The target is a DNA-directed RNA polymerase specialized sigma subunit from Pseudonocardiaceae, possibly just one domain of it.

Target sequence: MSYTVDVSRADKVWHVHVVEIDRVTQARTLAEVPEMAIDLIYIMTGESDAALDVEVDLPETAAKHLAEARRLRRVESEARSAAATELREAAVELKRQGLSMRDLGDAIGVSHQRASQLTSGRT

Starting nanobody, numbered sequentially along the chain: QVQLVESGGGSVQAGGSLRLSCAASGTILSDNPVGWFRQAPGKEREGVAALNSFFGSTYYADSVKGRFTVSLDNAKNTVYLQMNSLKPEDTALYYCAASASRNKYGLPAEFYDYWGQGTQVTVSA

Predicted structure:
Amino acid sequence: MSYTVDVSRADKVWHVHVVEIDRVTQARTLAEVPEMAIDLIYIMTGESDAALDVEVDLPETAAKHLAEARRLRRVESEARSAAATELREAAVELKRQGLSMRDLGDAIGVSHQRASQLTSGRT
Amino acid sequence: QVQLVESGGGSVQAGGSLRLSCAASGTILSDNPVGWFRQAPGKEREGVAALNSFFGSTYYADSVKGRFTVSLDNAKNTVYLQMNSLKPEDTALYYCAASASRNKYGLPAEFYDYWGQGTQVTVSA
């Protein structure tokens, strides 16, 4: 059974509302929110270790920036993975053409140790 | 898309330790809840440990509290489960799982959208 927990900033604390029991508590930090909500649910219902669906109400401008930052992180992660794949393909091709690990590393811009790592998983 | 690949499973005597790893691609584990689940033969899959970096919090099943520790290596986008003081009842197929929603806290399997293939842990008496 899961509870909906609405969290909003009020002055210097976080207001914590557990919707299904319509009760509130406070947390000094966001890290305390799950503990405070679980304790409130236990006090009110006797249920231990309740599962939570937590919604933090951030200022609209901050929420938009955070959402964009998360989107850009995903794009960066995908691009980093794709670039690693392309680098490995280049290394494998140059090894097939007979380059030494030193020349291979210099050609693709990595150490010869890294060049060896890139090509060793296929031999 | 999103892939989760577990490793580190194996056989160990009771009282021993193992560290499981779950490498992720297609999602950022520091942004999304990630958890470890297990399923023993003939039993229901159960939640073991979860990490939610947005809240800075961890959750553990009572059966593993004090023995297991979940942690995250952001640079490697890899989550670990350190299992100490292993018992025969810890024998199971262990799964890594991640949520698409950052606001989930707890061990209900329905909170988690992406699942690995599992790694076997066997603890002999």

All structures and binding effects here are computed rather than measured, and they may be mistaken.

Step 1, F111H in CDR3, is computed to be unfavorable. In the starting design, which is the first template, Phe111 rests against the target's Ser2, Ala51 and Leu52. With histidine there, the nanobody cannot be placed reliably. A smaller, more polar ring probably suits this largely nonpolar patch less well.

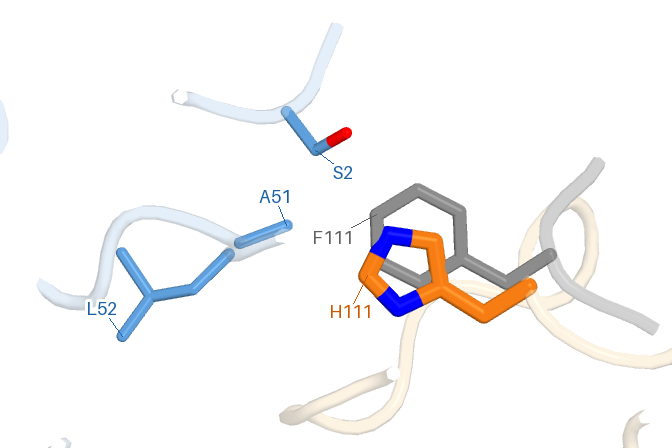
F111H beside the target's Ser2, Ala51 and Leu52, with the old side chain in gray, the new one in orange and target residues in blue. Throughout, dashed lines are the polar contacts of just the one model drawn; the text goes by what most predictions agree on, which may be fewer bonds.

Step 2 tries K104R, also in CDR3, and the computed effect is unfavorable. Lys104 lies along the target's Asp53, a strand residue, and forms a salt bridge with it. Arginine keeps the positive charge, yet the modelled complex becomes uncertain. Its broader, flat tip may fit poorly, though no dependable contacts are available to show this.

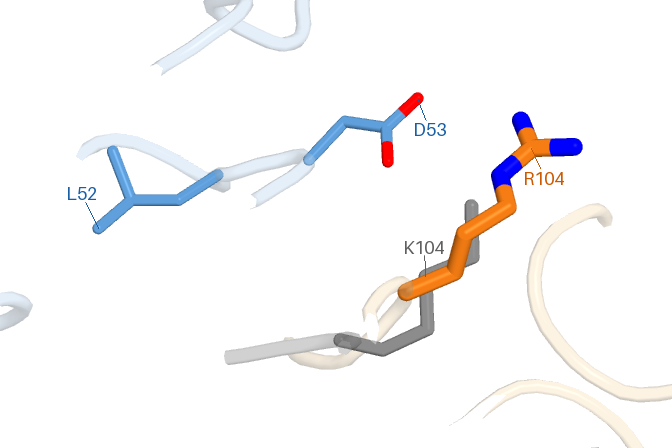
K104R with the target's Leu52 and Asp53.

In step 3, D31N/Y105D is computed to be unfavorable, and the binding geometry is again uncertain. The template's Asp31, in CDR1, forms a salt bridge with the target's Arg73, which neutral asparagine cannot do. Its Tyr105, in CDR3, covers the target's Pro34, Ile38 and Leu52, a greasy site for a charged aspartate. Either change could be responsible.

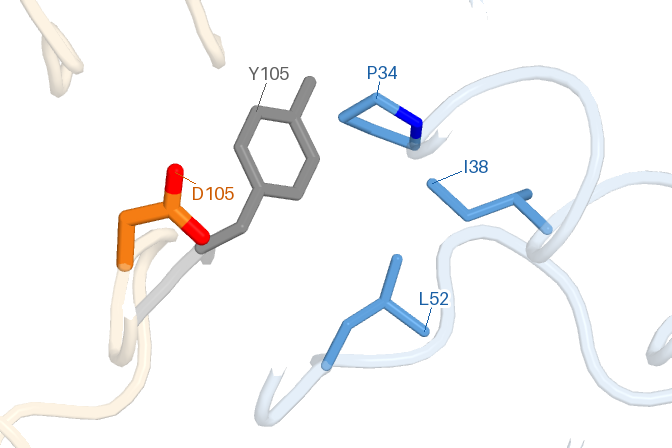
Y105D laid onto the earlier design's pose, with the target's Pro34, Ile38 and Leu52.

Step 4, I28Y in CDR1, is computed to be favorable. Ile28 touches only Ser77 on a target helix, whereas Tyr28 spreads across Arg73, Glu76 and Ser77. The backbones of the binder's Gly26 and Thr27 also gain hydrogen bonds to that serine. The broad ring appears to seat the whole loop against the helix. This variant becomes the template.

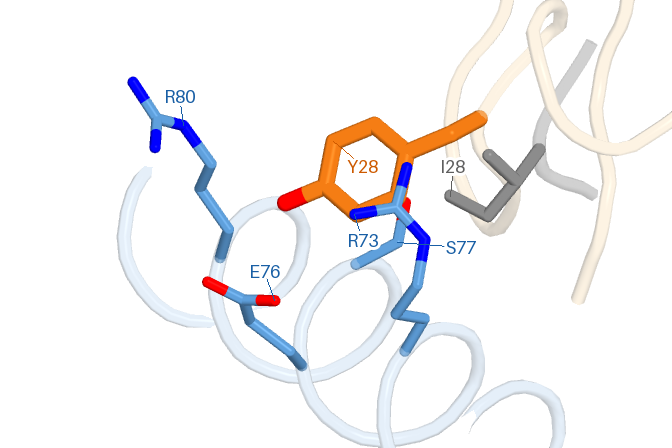
I28Y with the target's Arg73, Glu76, Ser77 and Arg80.

Step 5 brings Y105V, which is computed to be favorable as well. Val105 gives up tyrosine's contact with the target's Ile38 but still meets Pro34 and Leu52, and keeps the backbone hydrogen bond to Leu52. The contacts alone do not explain the gain. Valine's liking for an extended backbone may help it pair with the target's strand. Val105 joins Tyr28 in the template.

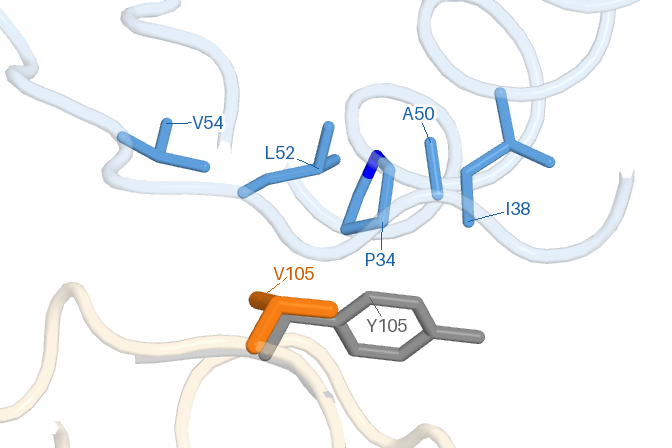
Y105V among the target's Pro34, Ile38, Ala50, Leu52 and Val54.

For step 6, G26A/D31E in CDR1, the computed result is strongly unfavorable. Ala26 only grazes the target's Ser77, where glycine made a backbone hydrogen bond. Glu31 retains the salt bridge to the target's Arg73, but loses aspartate's close fit against it and the backbone bond to Arg70. The binder's Tyr28 also comes away from the helix. The loop seems to be displaced, although the two changes cannot be separated.

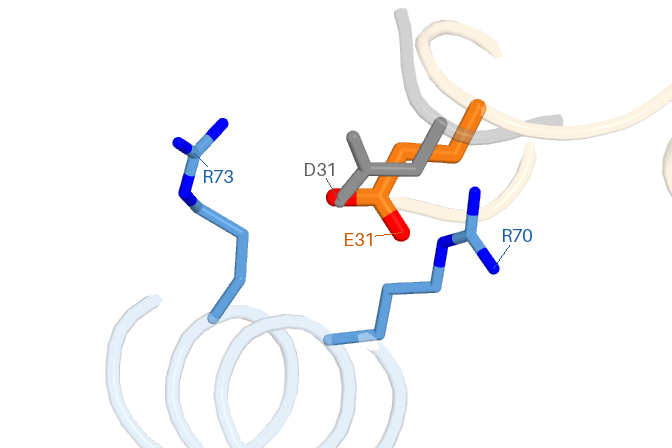
D31E with the target's Arg70 and Arg73.

Step 7, Y28I/V105L, is computed to be unfavorable. Leu105 keeps valine's contacts and reaches the target's Val54, and the binder's Tyr59 gains a hydrogen bond to the backbone of target Ala50. Ile28, however, no longer touches the target's Glu76, and the binder's Gly26 and Thr27 lose their bonds to Ser77. This largely undoes step 4, so the reversion is a plausible cause, and leucine's own effect stays unknown.

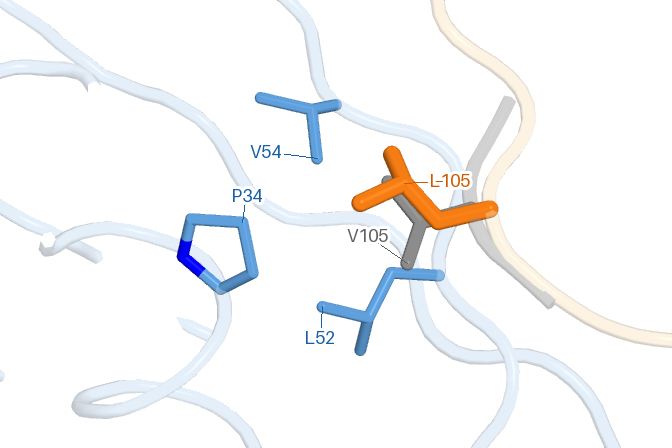
V105L with the target's Pro34, Leu52 and Val54.

In step 8, R102P in CDR3 is computed to be neutral. Arg102 puts a positive charge near the target's Arg70. Proline removes that pairing of like charges and rests against Arg70 instead. The expected relief yields no clear gain, perhaps because the repulsion is weak in solvent, and the template keeps arginine.

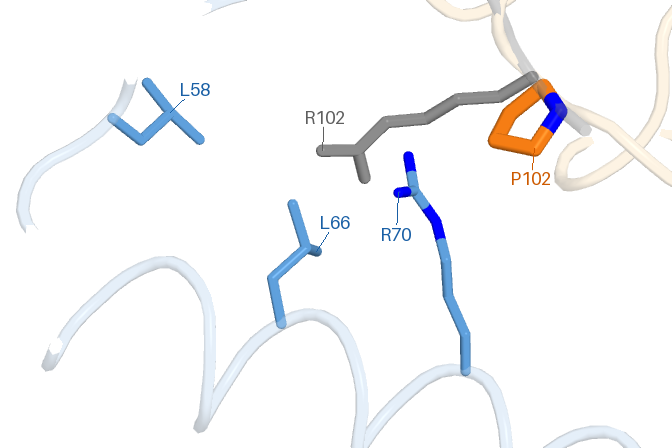
R102P with the target's Leu58, Leu66 and Arg70.

Step 9 makes F111V/Y114Q in CDR3, a pair computed to be unfavorable. Val111 touches the target's Ala51 but no longer Ser2 or Leu52, and Gln114 loses tyrosine's faint contact with target Arg74. The binder's Leu107 and Glu110 pick up contacts, while its framework Lys65 loses a salt bridge to target Asp49. Thinner coverage at position 111 is a likely contributor, though it is not isolated here.

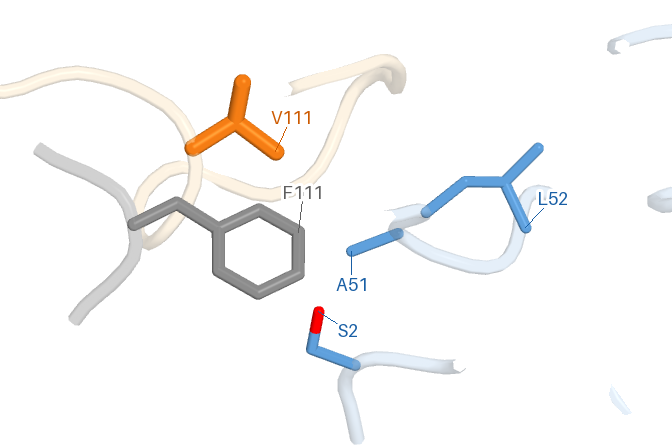
F111V with the target's Ser2, Ala51 and Leu52.

Step 10, Y28H/F111Q, is computed to be strongly unfavorable. Of the target residues under the tyrosine, His28 holds only Arg73. Gln111 touches the target's Ala51 and hydrogen-bonds to the backbone of Leu52, but covers less than phenylalanine, and the bridge from binder Lys65 to target Asp49 is lost. Shrinking two large rings at once probably costs more than the new bond and some added CDR2 contacts return.

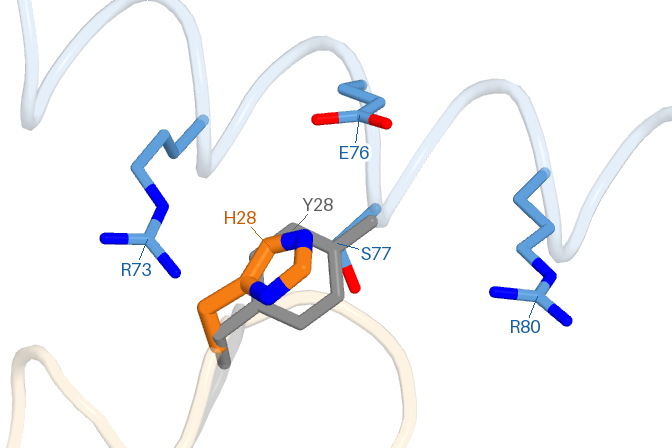
Y28H with the target's Arg73, Glu76, Ser77 and Arg80.

The computed effect of step 11, G26N, is neutral. Asn26 trades glycine's backbone bond to the target's Ser77 for one to Arg74, leans on Glu78 and hydrogen-bonds to Ser81. These polar contacts may do little more than replace bonds to water. The template keeps glycine.

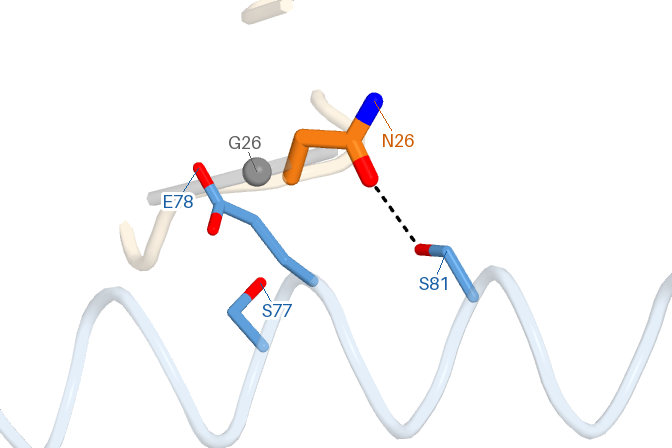
G26N with the target's Ser77, Glu78 and Ser81.

Step 12, G26H, is likewise computed to be neutral. The backbone of His26 bonds to the target's Arg74, Ser77 and Ser81, and the residue lies against Glu78 and Ser81. Position 26 evidently has room for a side chain, so bulk there is an unlikely explanation for step 6. The added contacts bring no predicted advantage, and glycine stays.

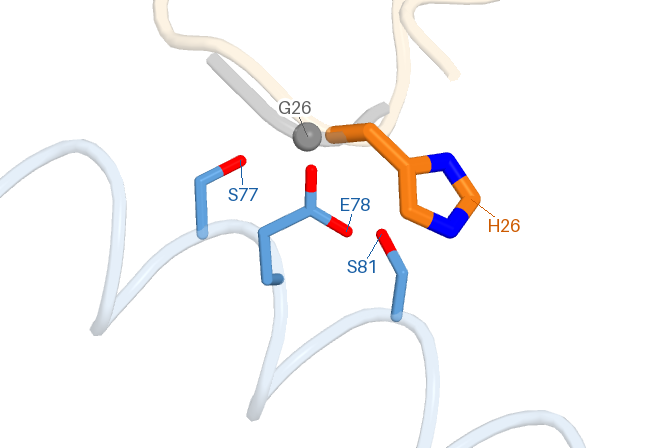
G26H with the target's Ser77, Glu78 and Ser81.

With step 13, Y28K, the computed outcome is strongly unfavorable. Lys28 finds no lasting contact where tyrosine spans the target's Arg73, Glu76 and Ser77. The backbone bonds from the binder's Gly26 and Thr27 to Ser77 disappear, as does the one from its Asp31 to target Arg70. A flexible, positive side chain seems a poor anchor on this arginine-rich helix, even with a glutamate nearby.

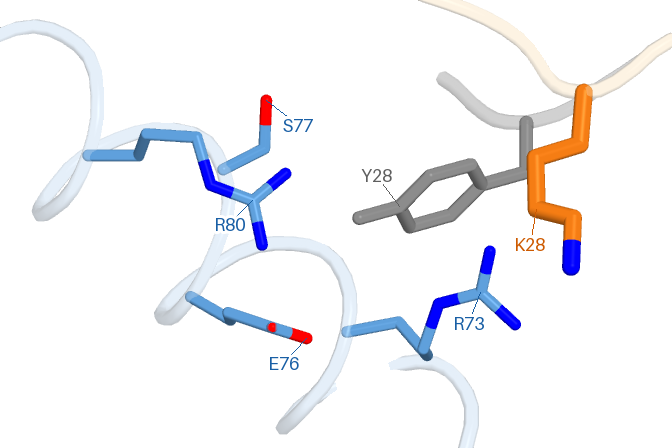
Y28K with the target's Arg73, Glu76, Ser77 and Arg80.

Step 14, R102P/N103L in CDR3, is computed to be favorable. Pro102 again rests on the target's Arg70. Leu103 gives up asparagine's side-chain hydrogen bonds along the target strand, including those to Asp53 and Glu55, but keeps the backbone pairing with Val54 and covers both Val54 and Val56. The binder's Phe55 also reaches target Leu30. Since R102P alone is neutral, the gain probably comes from leucine burying the valines, possibly helped by proline. Both changes enter the template.

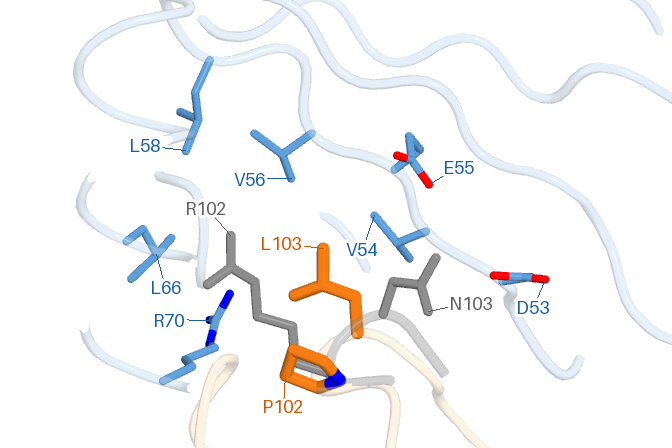
R102P/N103L with the target's strand from Asp53 to Val56, plus Leu58, Leu66 and Arg70.

Step 15, V105G, is computed to be unfavorable. Gly105 preserves the backbone bond to the target's Leu52 but has no side chain to cover Pro34 and Leu52. Next door, the binder's Lys104 loses its salt bridge to target Asp53, and its Leu103 slips off target Val56. A compact nonpolar side chain here appears both to fill the site and to steady the neighboring stretch of CDR3.

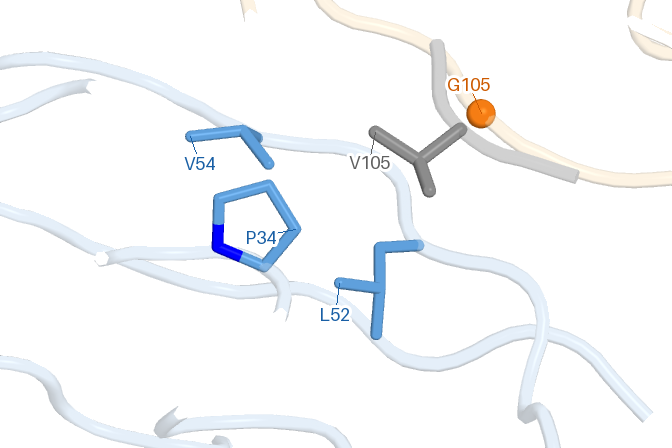
V105G with the target's Pro34, Leu52 and Val54.

In step 16, L103P also proves unfavorable in the computation. Pro103 still touches the target's Val54 and keeps a backbone bond to it, but falls short of Val56. The binder's Phe54 loses contact with target Leu30 too. As with asparagine, the missing reach to Val56 suggests why leucine fares better.

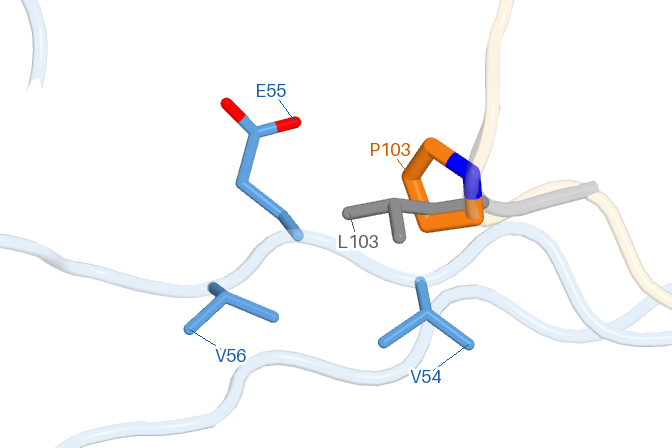
L103P with the target's Val54, Glu55 and Val56.

Step 17, F111W, is computed to be neutral. Trp111 covers the target's Ser2, Ala51 and Leu52, as phenylalanine does, and extends to Asp53. Set beside the histidine, valine and glutamine variants, this suggests that the patch wants a large, hydrophobic ring and that phenylalanine is already big enough. The template keeps Phe111.

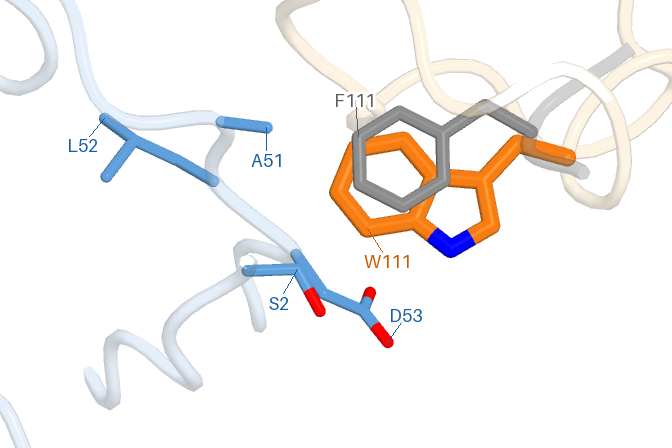
F111W with the target's Ser2, Ala51, Leu52 and Asp53.

Step 18 tries F55L in CDR2, and it is computed to be unfavorable. Leu55 still meets the target's Pro34 and Val54 but misses Leu30. The binder's Phe54 also leaves target Leu30, and its Val105 leaves target Pro34, despite new contacts from its Ser57 and Tyr59. The aromatic ring probably holds this hydrophobic cluster together, so Phe55 stays.

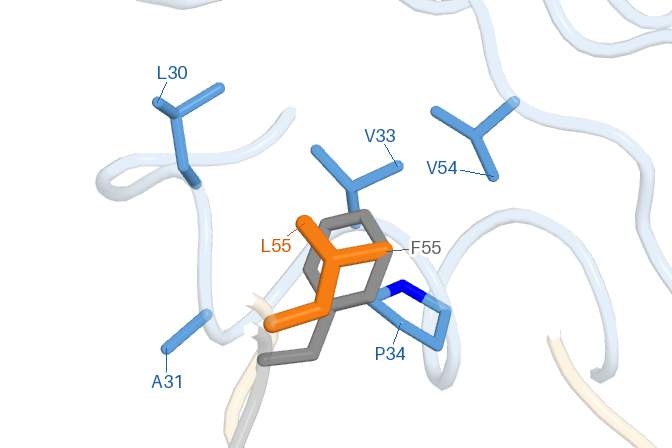
F55L with the target's Leu30, Ala31, Val33, Pro34 and Val54.

The best design overall is the template from step 14, carrying I28Y/R102P/N103L/Y105V. It is computed to be far more favorable than the start, and its interface is predicted with confidence.

Final nanobody: QVQLVESGGGSVQAGGSLRLSCAASGTYLSDNPVGWFRQAPGKEREGVAALNSFFGSTYYADSVKGRFTVSLDNAKNTVYLQMNSLKPEDTALYYCAASASPLKVGLPAEFYDYWGQGTQVTVSA

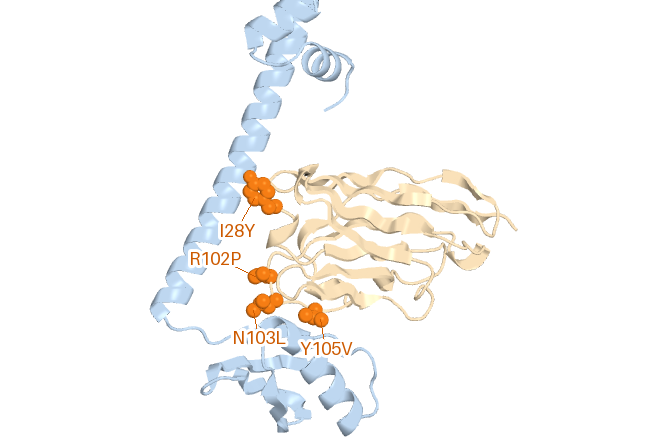
The whole final complex, with the target in pale blue, the binder in pale orange and the side chains that differ from the start as orange spheres.

Against this target, the predictions favor a binder that grips both a strand and a helix. Along the strand, CDR3 pairs its backbone with the target's Leu52 and Val54. It does best with leucine at 103 reaching the target's Val56, lysine at 104 bridging to Asp53, and compact valine at 105 against Pro34 and Leu52. Phenylalanine or tryptophan at binder position 111 covers the target's Ser2, Ala51 and Leu52, while phenylalanine at binder position 55 spans the target's Leu30, Pro34 and Val54.

On the helix, the predictions favor tyrosine at binder position 28, lying across the target's Arg73, Glu76 and Ser77, with the CDR1 backbone bonded alongside. The binder's Asp31 bridges to Arg73 and seems worth keeping, though it is never changed alone. Binder position 26 tolerates glycine, asparagine or histidine, and position 102 takes arginine or proline.

The predictions disfavor lysine at binder position 28, leucine at 55, proline at 103, arginine at 104, glycine at 105, and smaller or more polar residues at 111. Extra polar contacts are no guarantee of a predicted gain, and well-fitted coverage of the target's nonpolar surface appears to count for more.